A tyrosine stood out among the mostly small, aliphatic and polar side chains of the binding site, a patch of strands and loops on a DRBM domain-containing protein from Sistotremastrum.

Target sequence: MPGQTEWQRFQALIRAHQFQTDDYLNKLNELAQQNHINLTWNDTSDGPSHDKLWQSYPTVGGEALGKFLQAAANRQAARGLSAREVYSQIRGL

Starting minibinder, 84 residues: DELLSKETKEEIIELLKKAGFEVDAIMVNLISNAYFISVLVKLKDSPEVIIFKFRYSAKEKPPSKEEILEDLKRAIEEVKKKLQ

This is the structural model for those sequences.
């Protein structure tokens, strides 16, 4: 596909692959790895340990996708919510 | 039923636009006893992302629009100093 960014390619892959489980984080990571998409997760945290907020959003092919920023009480949960948002928006759910 | 009304979000976006930022996301979360407000932005000519983060105690009352906007103005000035 001439002229496609990695993010455009990843969107097409997500549209073509219905995930059968709600493990969106692992499924997106697997899909990216299998198709040579550089998918990384940007994590930050704020607050004391008993009131800590974690936030995460993806970068695909060097393109920071801040519109998928999500937050949770721990890193993996924040990544999971962000992954769910990517999947849901791209699949029109 | 968000802490930030549509009007307040529009004011945040306009303040950041005037400062040279494009807003990608505004989030509000209540975790335990704290409100977290996060504003994710990009500089117009840069792929890098900046997150302005604010934490307010939820033990009494939510922060006012004025408190949030003043905190954001201070944070913008701090970032601008670092960019000089």
């Amino acid at each position: 596909m001439p002229g496609q960014t990695e993010w455009q390619r990843f969107q097409a892959l997500i549209r073509a692959h219905q995930f059968q489980t709600d493990d969106y984080l692992n499924k997106l990571n697997e899909l990216a790895q299998q198709n040579h998409i550089n998918l990384t997760w940007n994590d930050t945290s704020d607050g004391p340990s008993h009131d800590k907020l974690w936030q995460s959003y993806p970068t695909v092919g060097g393109e920071a996708l801040g519109k998928f920023l999500q937050a949770a009480a721990n890193r993996q949960a924040a990544r999971g919510l962000s992954a769910r948002e990517v999947y849901s928006q791209i699949r029109g759910l | 039923d968000e802490l930030l009304s549509k009007e307040t979000k529009e004011e945040i976006i306009e303040l950041l636009k005037k400062a040279g930022f494009e807003v990608d996301a505004i989030m509000v979360n209540l975790i335990s006893n704290a409100y977290f407000i996060s504003v994710l932005v990009k500089l117009k000519d840069s792929p890098e992302v900046i997150i302005f983060k604010f934490r307010y105690s939820a033990k009494e009352k939510p922060p006012s629009k004025e408190e949030i906007l003043e905190d954001l103005k201070r944070a913008i000035e701090e970032v601008k100093k670092k960019l000089q």

The binder laid three strands against this patch, reaching from that tyrosine, the target's Y57, to its D51 loop. All structures and binding outcomes here were computed, and none was measured. Every replacement was made in the binder.

## Round 1: D24W, M27F, R55Y

These three aromatic replacements were predicted to diminish binding. Originally, D24 and M27 on the binder's first strand rested on the target's G66 and L69/Q70, respectively, and R55 on its third strand met the target's P48. The variant could not be placed reliably, so the starting design remained the running best.

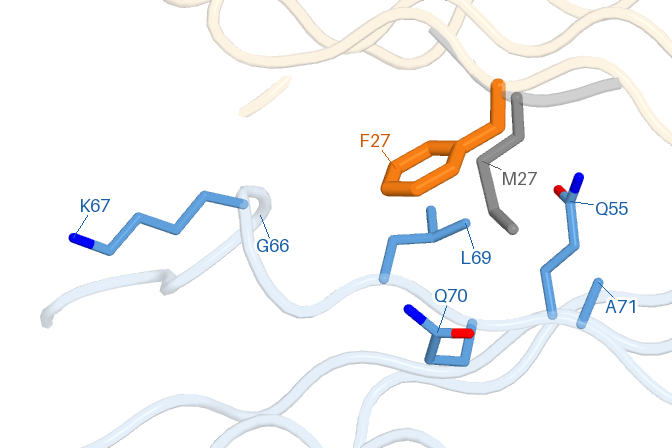
M27F near target Q55, L69 and Q70, with the old side chain gray, the new one orange and target residues blue. In every panel, a dashed line is a polar contact in that particular model; a bond that most other predictions lack is treated as absent in the text.

## Round 2: D24E, M27L, P47K

Predicted binding was much stronger with this trio. Where D24 had only leaned on the target's G66, the longer glutamate hydrogen-bonded to its backbone. Leucine kept methionine's packing against target L69 and Q70. In a binder loop, P47 had grazed target A64, and lysine found no lasting partner. The new hydrogen bond was a plausible contributor, though not isolated here. All three were carried forward.

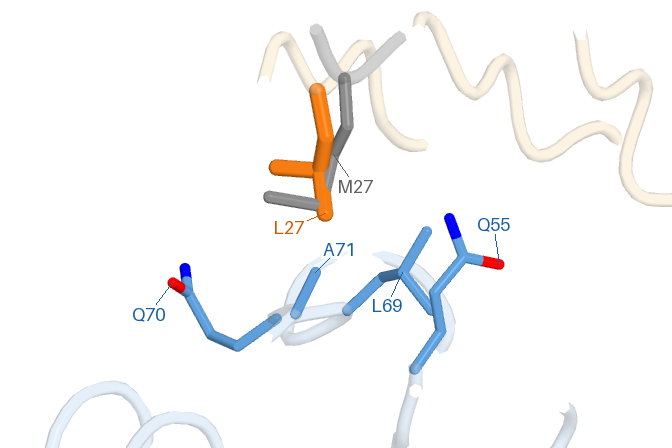
M27L beside target L69 and Q70.

## Round 3: L27I, L40M

This pair was computed to be strongly unfavorable and was dropped. Isoleucine still met target L69 and Q70, and methionine, on the binder's second strand, still covered target Y57, G66 and L69. Binder A25 lost its contact with L69, but the contacts hardly explained so large a decline.

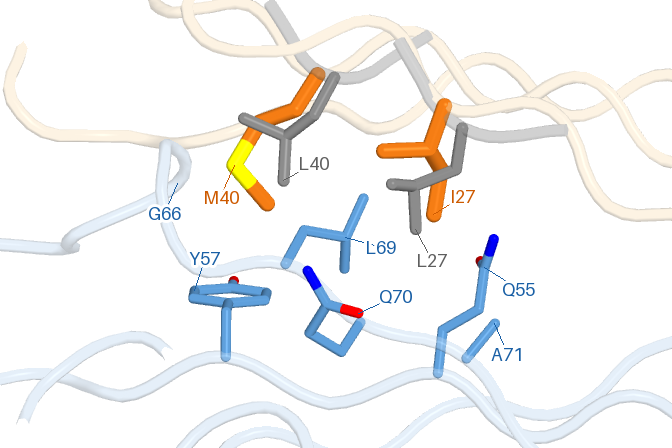
L27I and L40M with target Y57, G66, L69 and Q70.

## Round 4: A25R, L40V, R55A

Together these were predicted to diminish binding sharply. Binder A25 and L40 had shared the target's L69, while R55 by then only brushed target D46 and G47. A long, charged arginine might have fitted poorly beside a leucine, but without a trustworthy pose the cause stayed open.

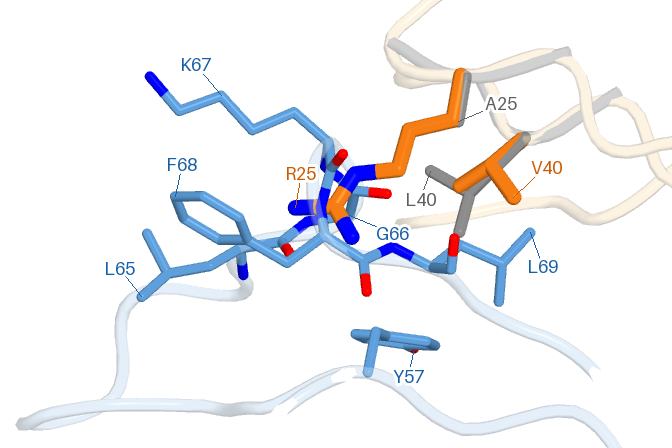
A25R and L40V near target Y57, G66 and L69, with the variant laid onto the earlier design's pose.

## Round 5: N29E, L40M, R55Y

Predicted binding was far weaker with this combination. N29, on the binder's first strand, had lain against the target's L53, and glutamate would have brought a charge to that nonpolar neighbor. No dependable pose emerged to separate this from the other two replacements.

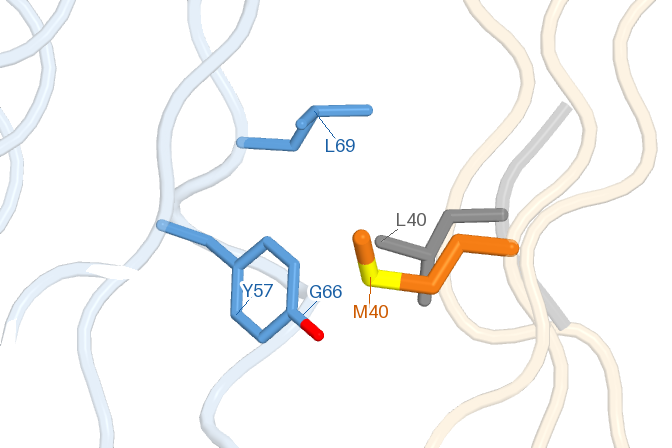
L40M near target Y57, G66 and L69.

## Round 6: E24Q

On its own, E24Q was computed to be unfavorable. Glutamine still touched the target's G66 but lost the hydrogen bond to its backbone. The two side chains are almost the same size, which suggested that the carboxylate, a stronger hydrogen-bond acceptor, mattered as well as reach. The running best kept E24.

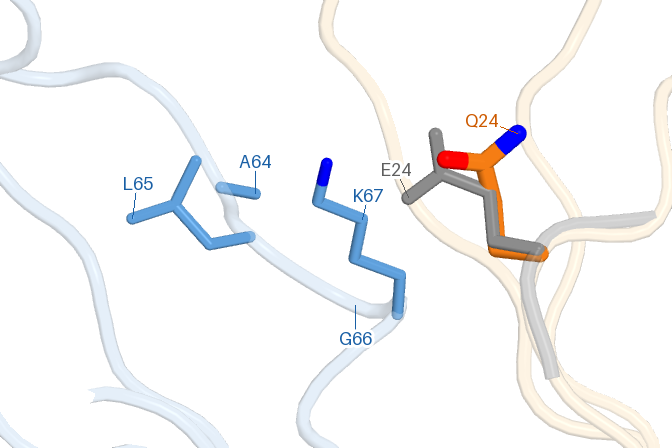
E24Q beside target G66 and K67.

## Round 7: A25D, F36Y, K42R

These replacements were predicted to diminish binding greatly. Beforehand, binder A25 had touched target L69. On the binder's second strand, F36 had covered target D46 and L53, and K42 had hydrogen-bonded to the backbone of target A64. The variant's placement was too uncertain to single out a culprit.

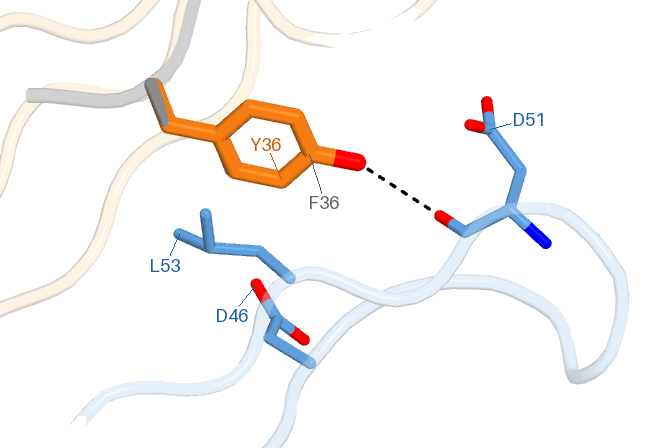
F36Y near target D46, D51 and L53.

## Round 8: L27F, K42R

With this pair, predicted binding was much weaker. Both enlarged an existing contact, one against target L69 and Q70, the other at target A64, and no convincing pose resulted. Each new side chain had now appeared in two variants with uncertain poses, but neither had been tried alone.

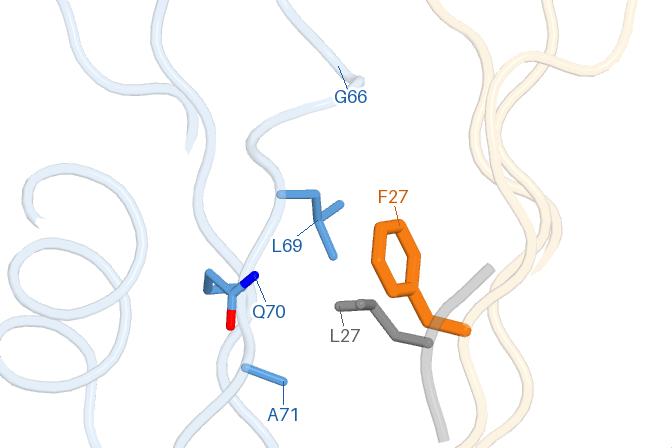
L27F near target L69 and Q70.

## Round 9: I31R, L40F, R55K

This set was computed to be unfavorable. I31, on the binder's first strand, had packed against target D51 and L53; arginine formed a salt bridge with D51 and lay along L53 and A73. Phenylalanine kept L40's partners, and lysine lost R55's faint contacts. Binder S32 and V49 also gained contacts, with target D51 and A64, so the interface offered no clear reason for the loss. None was kept.

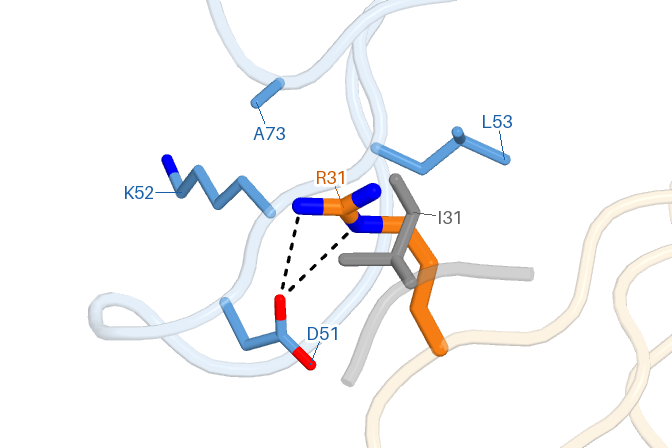
I31R with target D51, L53 and A73.

## Round 10: A25V, R55F

Predicted binding was markedly weaker with these two. Valine kept alanine's contact with target L69, while phenylalanine made no consistent contact. Elsewhere, binder K53 gained a salt bridge to target D46, but binder K42 lost its hydrogen bond to the backbone of target A64. That loss may have outweighed the gain.

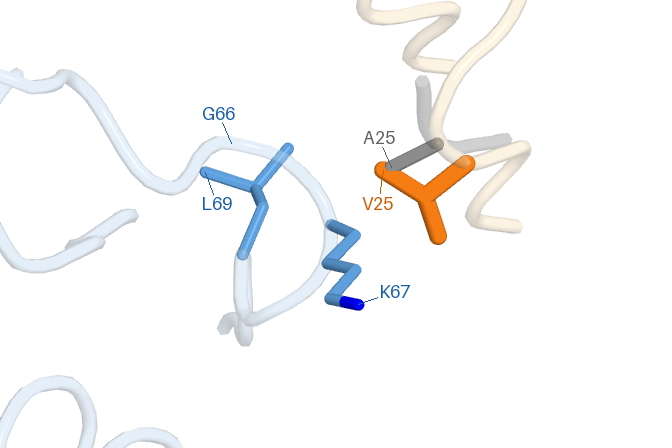
A25V beside target G66, K67 and L69.

## Round 11: F36Y

F36Y alone left predicted binding essentially unchanged. The ring still covered target D46 and L53, now also touching G47, and tyrosine added hydrogen bonds to the backbones of target D46 and D51. Perhaps these only replaced bonds to water. The running best retained phenylalanine.

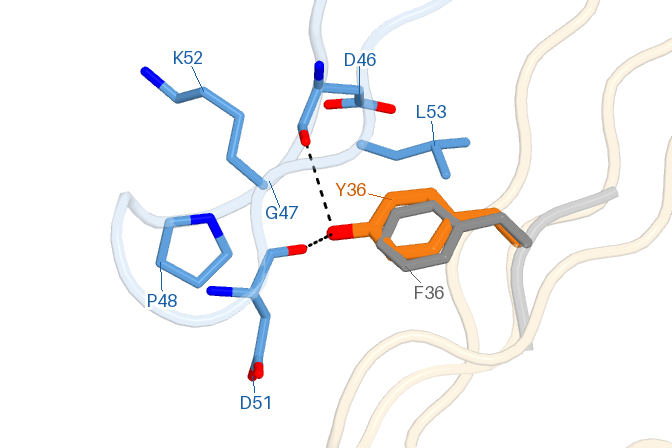
F36Y among target D46, G47, D51 and L53.

## Round 12: R55E

This charge reversal was predicted to diminish binding severely. Arginine had only skimmed target D46 and G47, yet with glutamate the binder adopted a different pose, in which the new side chain grazed target K67. Repulsion from D46 could have disfavored the earlier arrangement. R55 stayed.

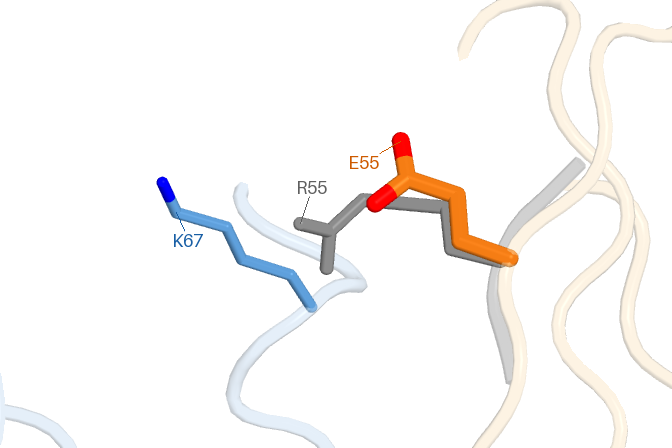
R55E near target K67, with the old binder laid onto the new pose.

## Round 13: I31K

I31K was predicted to boost binding. Isoleucine had offered only a nonpolar surface to the target's acidic D51. Lysine made a salt bridge there while its aliphatic stem packed against target L53 and A73, apparently satisfying both kinds of neighbor. Arginine's similar contacts in round 9 suggested that its companion replacements may have caused that loss. K31 joined the running best.

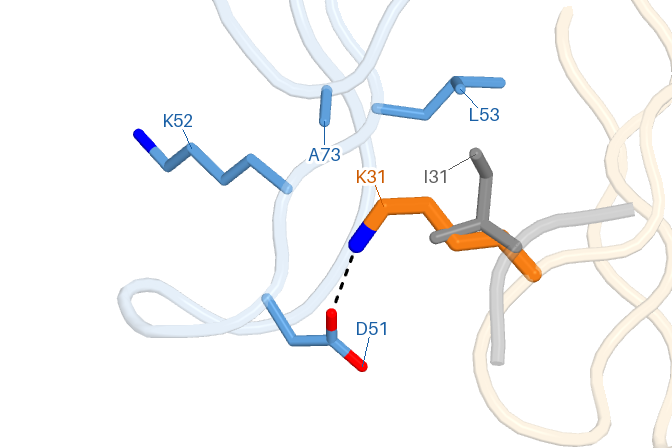
I31K with target D51, L53 and A73.

## Round 14: S38V

Predicted binding held about level with S38V. On the binder's second strand, serine had hydrogen-bonded to the target's Q55, and valine packed against it instead. Either contact seemed to serve, and serine was retained.

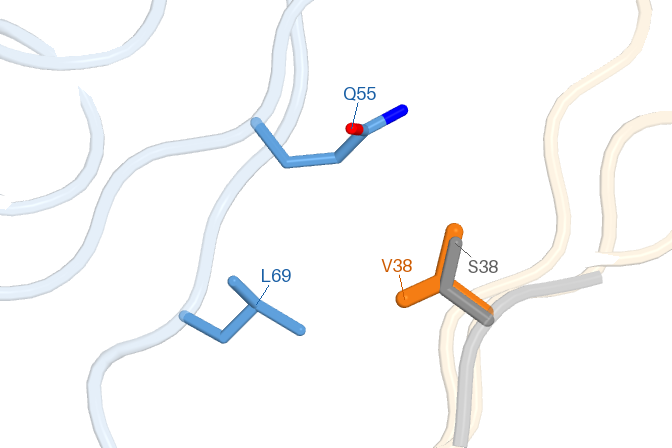
S38V beside target Q55 and L69.

## Round 15: K53R

K53R was computed to be unfavorable. From the binder's third strand, lysine had hydrogen-bonded to target T44 and the backbone of S45. Arginine kept the T44 bond, added one to target Q55 and touched D46, but gave up S45. The compact amine probably suited that strand better, and lysine stayed.

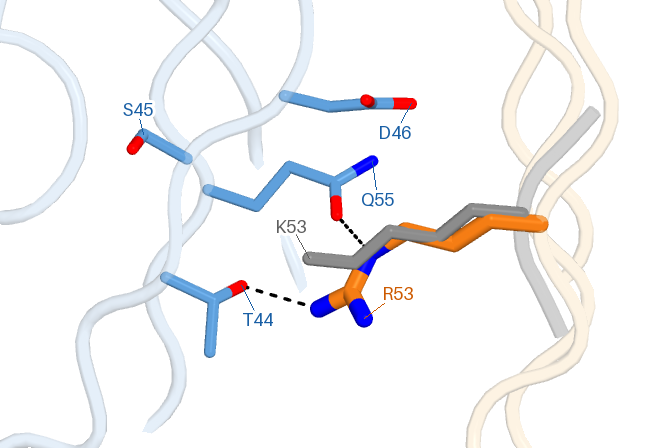
K53R with target T44, S45, D46 and Q55.

## Round 16: F36Y, L40A

This pair was predicted to boost binding. Tyrosine kept phenylalanine's packing on target D46, G47 and L53. Alanine touched only target G66, giving up leucine's contacts with Y57 and L69. Meanwhile binder V49 gained target A64 and G66, binder I51 reached Y57, and binder A25 left L69. Since F36Y had been neutral earlier, the smaller residue at 40 may have let its neighbors settle closer, although L40A was never tried alone. Both were kept.

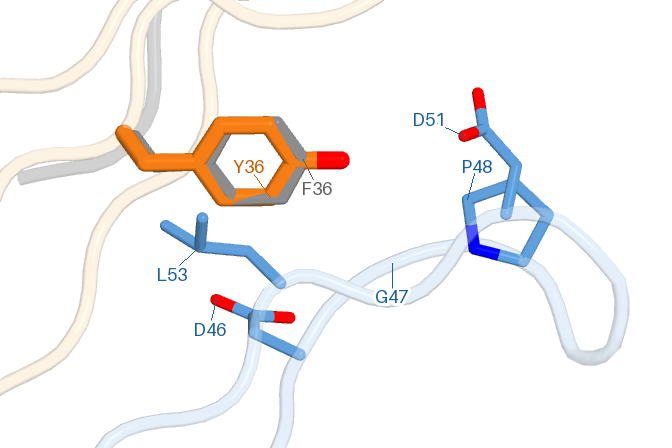
F36Y among target D46, G47, D51 and L53.

## The overall best

The round 16 design was the best, combining D24E, M27L, I31K, F36Y, L40A and P47K. Its interface was modelled with confidence, and its predicted binding was much stronger than at the start.

Final sequence: DELLSKETKEEIIELLKKAGFEVEAILVNLKSNAYYISVAVKLKDSKEVIIFKFRYSAKEKPPSKEEILEDLKRAIEEVKKKLQ

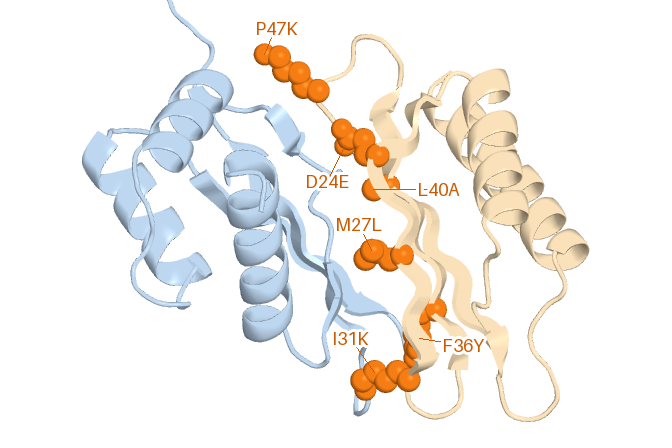
The whole final complex, with the target pale blue, the binder pale orange and side chains that differ from the start as orange spheres.

## What the predictions favored

The clearest preferences were for three charged binder residues: glutamate at 24 for the backbone of target G66, lysine at 31 for target D51, and lysine at 53 for target T44 and S45. In the best design, binder K42 and the backbone of K47 also hydrogen-bonded to target A64, and binder S32 to target D51.

Between these anchors, the predictions favored leucine at binder position 27 against target L69 and Q70, and either phenylalanine or tyrosine at 36 over target L53, which binder N29 also touched. Alanine at 40, tried alongside Y36, accompanied packing of binder V49 and I51 on target Y57. Position 38 accepted serine or valine.

The predictions argued against glutamine at binder position 24, arginine at 53 and especially glutamate at 55. Larger residues at 25, phenylalanine at 27 and arginine at 42 appeared only in combinations with weaker predicted binding, so they remained suspect without being individually to blame.